Mutants of an antibody Fv against ribosomal protein bS16c

The target was small ribosomal subunit protein bS16c from Nitzschia.

Target sequence: MLKLRLKKIGRKRAPSYRLVIMENSCRRDGRPIEEVGYYNPISKQYKFDGPKIKKWLNYGVKPTKTVFYLLKKAEII

Starting Fv, numbered sequentially along each chain: VH: QVQLVQSGAEVKKPGSSVKVSCKASGYDFLVTTTNWVRQAPGQGLEWMGRVDNLIGYTDYAEKFKKRVTITADKSTSTAYMELSSLRSEDTAVYYCARSDIFGNELEYWGQGTLVTVSS VL: EIVLTQSPDFQSVTPKEKVTITCSANSAVNDMYWYQQKPDQSPKLWVHGTSKLASGVPSRFSGSGSGTDFTLTINSLEAEDAATYYCHHAYGSDNTFGGGTKVEIK

Here is the predicted structure of the unmutated complex.
Amino acid sequence: MLKLRLKKIGRKRAPSYRLVIMENSCRRDGRPIEEVGYYNPISKQYKFDGPKIKKWLNYGVKPTKTVFYLLKKAEII
Amino acid sequence: QVQLVQSGAEVKKPGSSVKVSCKASGYDFLVTTTNWVRQAPGQGLEWMGRVDNLIGYTDYAEKFKKRVTITADKSTSTAYMELSSLRSEDTAVYYCARSDIFGNELEYWGQGTLVTVSS
Amino acid sequence: EIVLTQSPDFQSVTPKEKVTITCSANSAVNDMYWYQQKPDQSPKLWVHGTSKLASGVPSRFSGSGSGTDFTLTINSLEAEDAATYYCHHAYGSDNTFGGGTKVEIK
Repeated sequence: MLKLRLKKIGRKRAPSYRLVIMENSCRRDGRPIEEVGYYNPISKQYKFDGPKIKKWLNYGVKPTKTVFYLLKKAEII
Repeated sequence: QVQLVQSGAEVKKPGSSVKVSCKASGYDFLVTTTNWVRQAPGQGLEWMGRVDNLIGYTDYAEKFKKRVTITADKSTSTAYMELSSLRSEDTAVYYCARSDIFGNELEYWGQGTLVTVSS
Repeated sequence: EIVLTQSPDFQSVTPKEKVTITCSANSAVNDMYWYQQKPDQSPKLWVHGTSKLASGVPSRFSGSGSGTDFTLTINSLEAEDAATYYCHHAYGSDNTFGGGTKVEIK
């Protein structure tokens, strides 16, 4: 089952996130199918690829609750 | 309507701790950052720190980072600021203030909480 | 660390005259925010993005500046504008207020 989720990268004290299409947790090796954006909570900078995200959502990929709120705030959905 | 309601005034002894609450309503708490700003009597504004309410990331002013803890409770839409090892110079009004998760301006403010530290 | 220096600390100004408040940073900053605070009240967002007026702020107010030097201007002072004004920088981990400028009538 594919999910649209944040994947944490960077150091513990300098977190950054990639917005990714990823399989369910039992295959956790850190390799996403596709990266479709980023979010940096330190700088508050973000970039979400709206067209790619909407394409995956139309294929039935489900966002996590966290991603749903971010996409809504960014006006992609 | 957006509203931030803070806990009531407190009187504390030196060396103790205080925990101030900030309950949010009228907006989506999770897509905001809660900031804490204090103001000593007759003085200016002093930023203490913030929490990203969605992911829990915290950032503290250097002056306070060894004594302050800022948290968010998603289930109650409430942020908290705890300041330890209180001194008389910590006597101030403590404000919570909201910014958007992607923004930095302090758009809405709580009513303030007076904390008095005296022996 | 960013340090913001406001000038003047205090102004007493005749009604309908121009008020100018400056905010100088010790190094370049991208944006400046301004807040108005009246006695016994919480601060209110007044200007954001250096020059964008917050909702409900009268058009006699304007913000400007770039780099290290920023200004809040009141074209024609009204009695209700008597307050303390603070500049504010926030970007990443840098988050500081200026010392404030108290504006009084007369």

Every structure and binding outcome here came from prediction, and nothing was measured.

The first mutant, VH Asp28Tyr/Gly103Pro, was predicted to be severely damaging. In the starting design, Asp28 of CDR-H1 only grazed target Tyr69, while the Gly103 backbone in CDR-H3 hydrogen-bonded to target Lys44. The mutant could not be placed reliably on the target. Proline may have distorted the loop near Lys44, but neither mutation was tested alone. The starting Fv remained the working design.

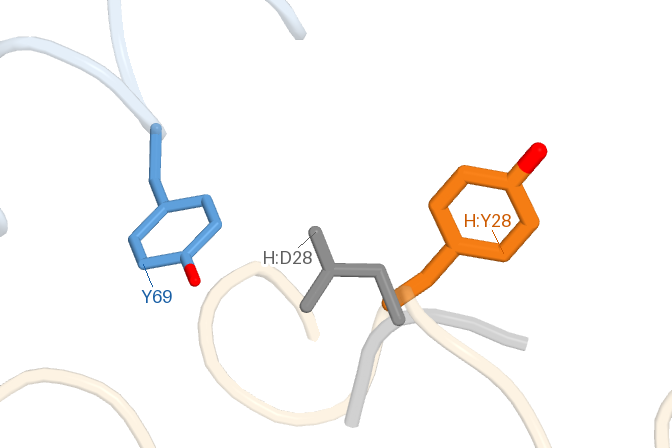
VH Asp28Tyr near target Tyr69, overlaid on the earlier pose, with the old side chain gray, the new one orange and the target blue. Throughout, dashed lines are the polar contacts of just the one model drawn; the text counts only contacts that most of the models share.

With VH Asp28Glu/Asn104Arg, the modelled interface deteriorated sharply. Asn104 in CDR-H3 had made glancing contact with target Lys44, and no dependable pose emerged to show the new contacts. Since glutamate kept the charge at VH position 28, repulsion between the new arginine and Lys44 was a plausible but unproven cause.

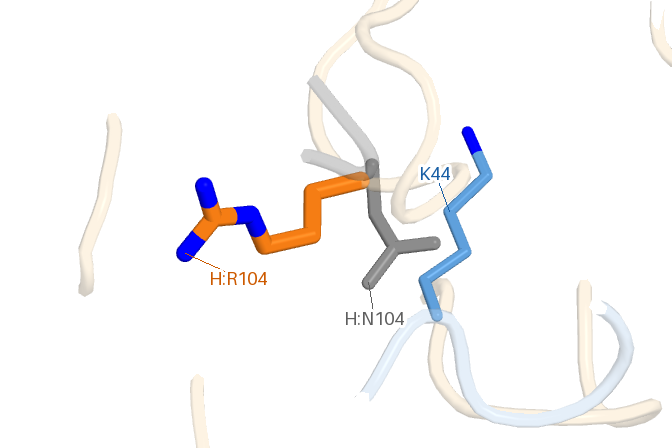
VH Asn104Arg beside target Lys44, overlaid on the earlier pose.

VH Ile55Val was predicted to be advantageous and entered the working design. This CDR-H2 residue rested against target Tyr17 and Pro41 both before and after. Valine is branched and hydrophobic like isoleucine but one carbon smaller, so it may have fitted more comfortably, although the unchanged contacts did not explain the gain.

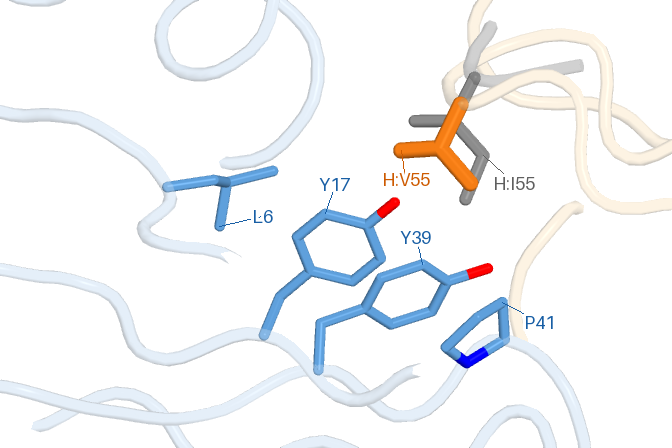
VH Ile55Val among target Leu6, Tyr17, Tyr39 and Pro41.

Combining VH Asp100Phe with VL Tyr91Phe was predicted to be highly damaging. Asp100 in CDR-H3 had lain against target Lys73, forming a salt bridge with it, and its backbone had hydrogen-bonded to target Lys44. Tyr91 in CDR-L3 had hydrogen-bonded to target Gln45. The mutant lacked both the carboxylate and the hydroxyl, and its placement was uncertain. Leaving Lys73 without an acidic partner may have contributed.

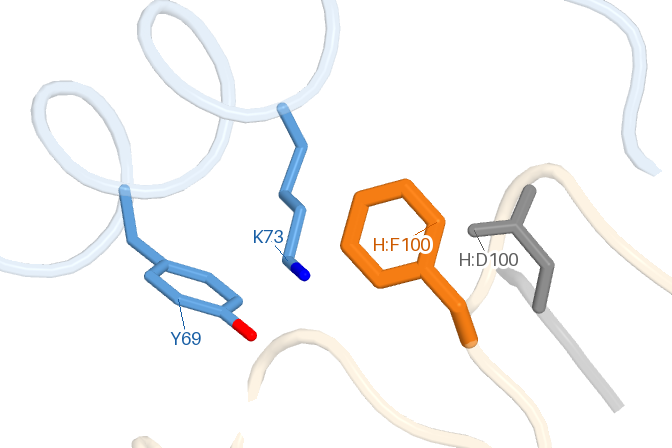
VH Asp100Phe with target Tyr69 and Lys73.

The modelled interface deteriorated greatly with VH Asp59Phe. Asp59 in CDR-H2 had no consistent contact with the target, whereas phenylalanine reached target Pro41 and Ile42, and VH Tyr57 gained a hydrogen bond to the target Arg13 backbone. These additions did not account for the result. The lost negative charge may have mattered near a basic target surface.

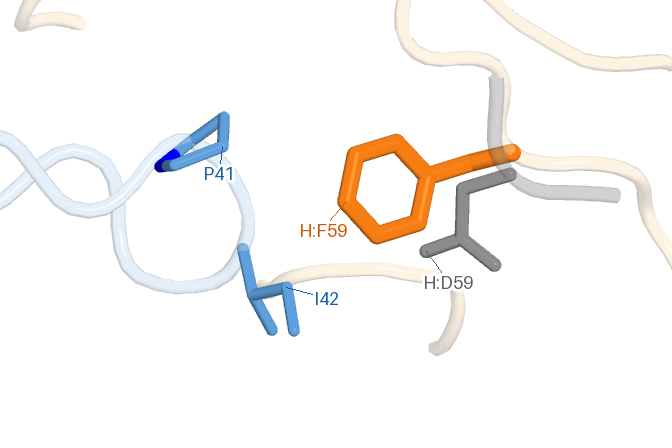
VH Asp59Phe next to target Pro41 and Ile42.

VH Arg50Lys/Asp52Asn, both in CDR-H2, was predicted to be strongly damaging. Arg50 had hydrogen-bonded to the backbone of target Pro41 and Ile42, despite lying near the positive target Lys44, and Asp52 had hydrogen-bonded to target Tyr39. The mutant gave no trustworthy pose. Lysine offers fewer hydrogen-bond donors than arginine, and asparagine lacks the charge of aspartate, so either conservative-looking change could have disrupted this polar cluster.

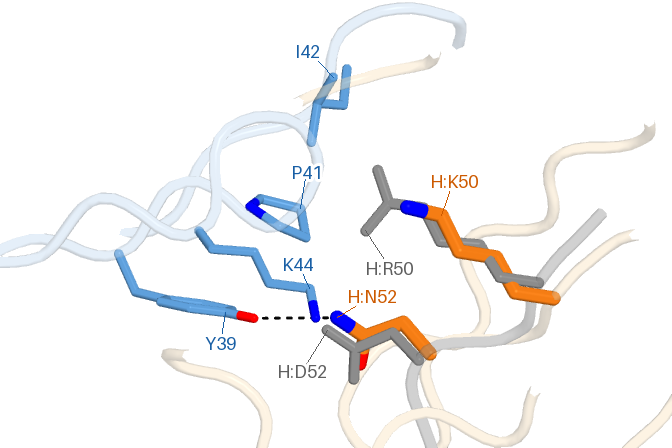
VH Arg50Lys/Asp52Asn with target Tyr39, Pro41, Ile42 and Lys44.

VH Ile101Gln caused a large deterioration of the modelled interface. Ile101 in CDR-H3 had packed against target Tyr39. Glutamine kept that contact and added a hydrogen bond to the same tyrosine, while VL Tyr91 lost its bond to target Gln45. The new bond probably did not repay the cost of taking a flexible, polar side chain out of water.

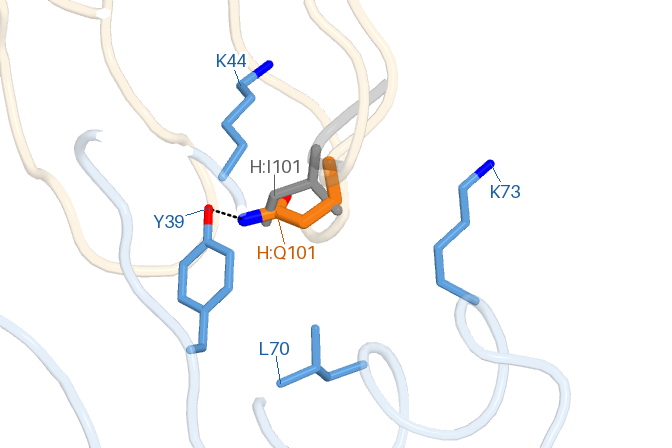
VH Ile101Gln amid target Tyr39, Lys44, Leu70 and Lys73.

In CDR-H2, VH Tyr57Phe was predicted to be damaging. Either ring lay against target Pro15, Pro41 and Ile42, so the contacts left the difference unexplained. Only the hydroxyl had been removed, which suggested that it contributed something beyond ring packing.

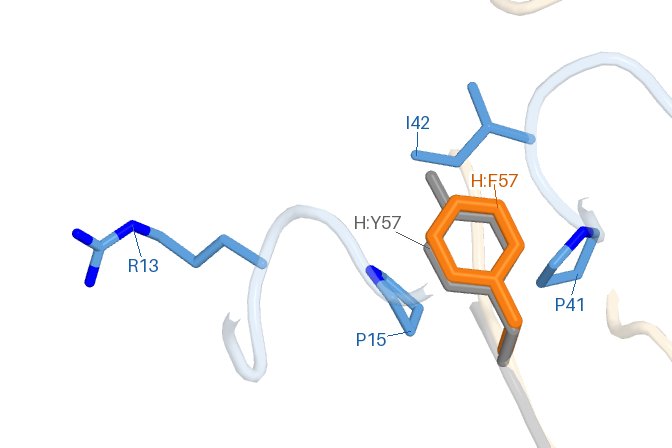
VH Tyr57Phe with target Arg13, Pro15, Pro41 and Ile42.

Under VH Ile101Asn, the modelled interface deteriorated severely. Isoleucine had leaned on target Tyr39, but the asparagine mutant could not be positioned with confidence. Together with the glutamine result, this suggested that the site preferred a hydrophobic side chain to an amide of either length.

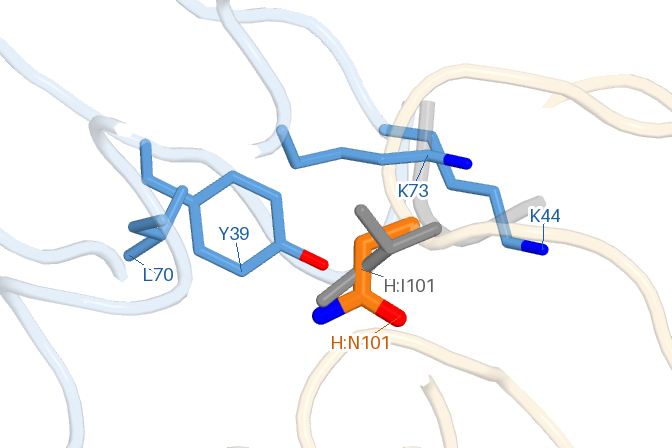
VH Ile101Asn with target Tyr39, Lys44, Leu70 and Lys73.

VH Phe102Tyr was predicted to be very damaging. Phe102 in CDR-H3 nestled among target Tyr39, Tyr46, Leu70, Lys73 and Ala74. Tyrosine kept these neighbours and added a hydrogen bond to the Leu70 backbone. In this largely nonpolar pocket, crowding or burial of the hydroxyl may have cost more than the bond returned.

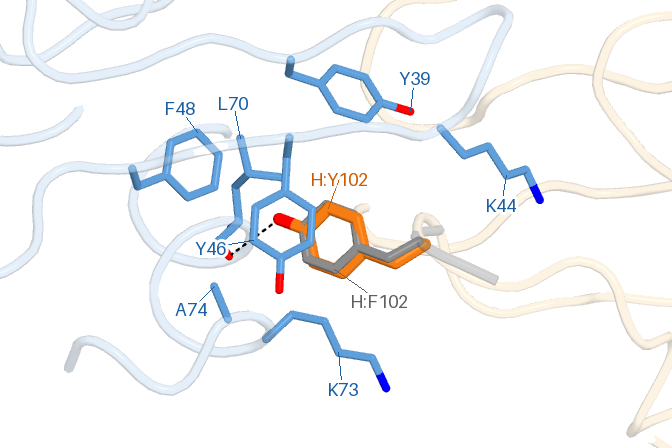
VH Phe102Tyr among target Tyr39, Tyr46, Phe48, Leu70, Lys73 and Ala74.

With VH Leu30Ile/Ile101Val the modelled interface improved, and both mutations joined VH Val55 in the working design. Ile30 in CDR-H1 sat against target Tyr69 as leucine had. Val101 kept the packing with target Tyr39 and gained a hydrogen bond to it through its own backbone, while VH Asp28 formed a salt bridge with target Lys72. Small changes in hydrophobic shape may have let the loops settle better, but the credit could not be assigned to either mutation.

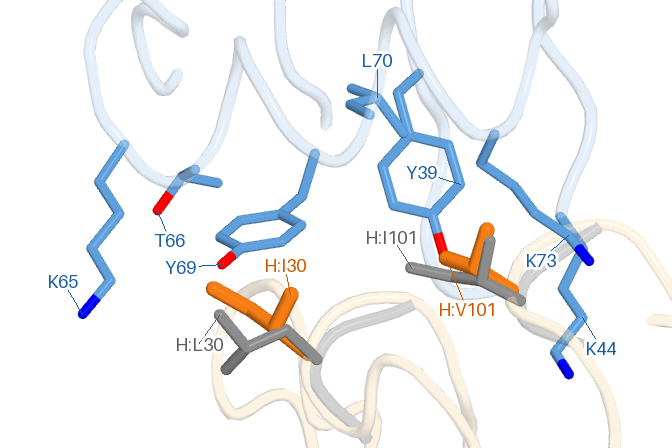
VH Leu30Ile/Ile101Val with target Tyr39, Lys44, Thr66, Tyr69, Leu70 and Lys73.

VH Tyr57Glu together with VL Tyr91Phe was predicted to be damaging. Glu57 kept contact with target Pro15 and Pro41, lost Ile42, and gained a salt bridge to Lys8 plus packing and a hydrogen bond with Tyr17. VL Tyr91 had by now only brushed target Ser43 and Gln45, and phenylalanine brushed Ser43 alone. Elsewhere, VH Asp52 met target Pro41 and VH Arg50 was no longer close to target Lys44, but the hydrogen bonds from Arg50 to Pro41 and from VH Ser99 to Lys44 disappeared. Losing these bonds and the VH tyrosine may have outweighed the new charge pair.

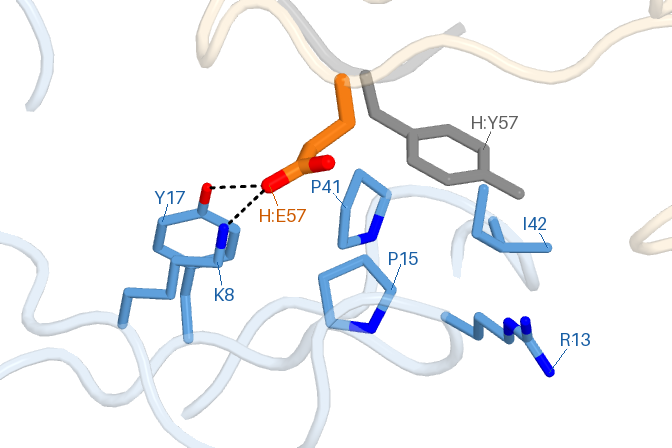
VH Tyr57Glu with target Lys8, Arg13, Pro15, Tyr17, Pro41 and Ile42.

VH Thr33Asp/Asn104Ser was predicted to be advantageous, and both mutations were carried into the working design. In CDR-H1, the hydrogen bond from Thr33 to target Lys44 became a salt bridge from Asp33, while Ser104 stayed as marginal to that lysine as asparagine had been. Lys44 also gained a salt bridge with VH Asp52 and a bond to the VH Val101 backbone, giving up its bonds to VH Ser99 and the backbones of VH Asp100 and Gly103. A more acidic setting for the lysine was the likely benefit, though Asp33 was never tested alone.

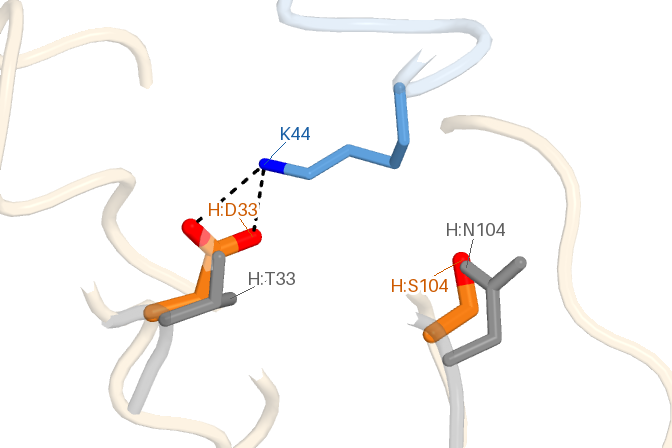
VH Thr33Asp/Asn104Ser around target Lys44.

VH Val101Ile/Gly103Ser was predicted to be tolerated, with no clear gain, so the working design stood. Ile101 retained the packing against target Tyr39 and the backbone hydrogen bonds to Tyr39 and Lys44. Ser103, like glycine at this stage, scarcely reached Lys44. VH Asp100 gained packing with target Lys73, while VH Phe102 lost contact with target Phe48. Either branched hydrophobic residue appeared to suit VH position 101.

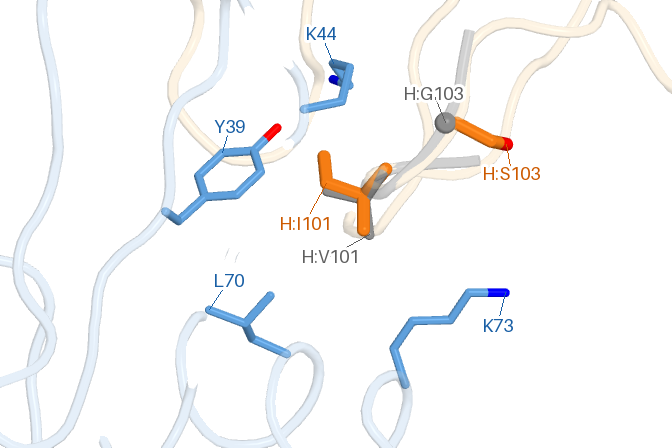
VH Val101Ile/Gly103Ser with target Tyr39, Lys44, Leu70 and Lys73.

VL Tyr91His left the modelled interface about as good as before and was not adopted. Tyrosine had rested on target Ser43, whereas histidine made no persistent contact, suggesting that this packing contributed little.

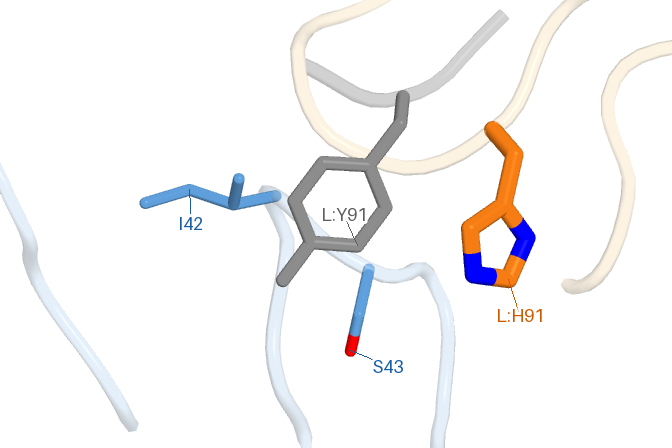
VL Tyr91His near target Ile42 and Ser43.

The best design carried VH Leu30Ile/Thr33Asp/Ile55Val/Ile101Val/Asn104Ser with an unchanged VL. Its interface was modelled with confidence and was predicted to be greatly improved over the start.

Final Fv: VH: QVQLVQSGAEVKKPGSSVKVSCKASGYDFIVTDTNWVRQAPGQGLEWMGRVDNLVGYTDYAEKFKKRVTITADKSTSTAYMELSSLRSEDTAVYYCARSDVFGSELEYWGQGTLVTVSS VL: EIVLTQSPDFQSVTPKEKVTITCSANSAVNDMYWYQQKPDQSPKLWVHGTSKLASGVPSRFSGSGSGTDFTLTINSLEAEDAATYYCHHAYGSDNTFGGGTKVEIK

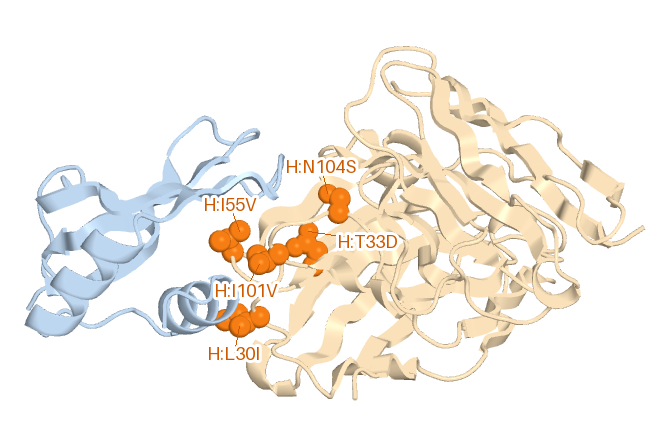
The final complex, with the target pale blue, the Fv pale orange and the side chains that differ from the start as orange spheres.

Overall, the predictions favored a VH-dominated binder with acidic partners for the target's lysines: VH Asp33 and Asp52 for Lys44, VH Asp100 for Lys73 and VH Asp28 for Lys72. For packing, they favored phenylalanine at VH 102 in the pocket around target Tyr39, Tyr46 and Leu70, valine or isoleucine at VH 101 against Tyr39, valine at VH 55 against Tyr17 and Pro41, and tyrosine at VH 57 over Pro15, Pro41 and Ile42. VH Ile30, Val31 and Leu54 supplied aliphatic cover for the target helix bearing Tyr69 and Leu70, and VH Arg50 held the target Pro41 backbone.

The predictions disfavored amides at VH 101, adding a hydroxyl at VH 102, removing one at VH 57, and phenylalanine in place of VH Asp59. On the weaker evidence of paired mutations, they also argued against proline at VH 103, arginine at VH 104, and replacing VH Arg50, Asp52 or Asp100. Several mutants gained contacts yet fared worse in the models, which tended to reward small hydrophobic adjustments and charge pairing that preserved the existing packing.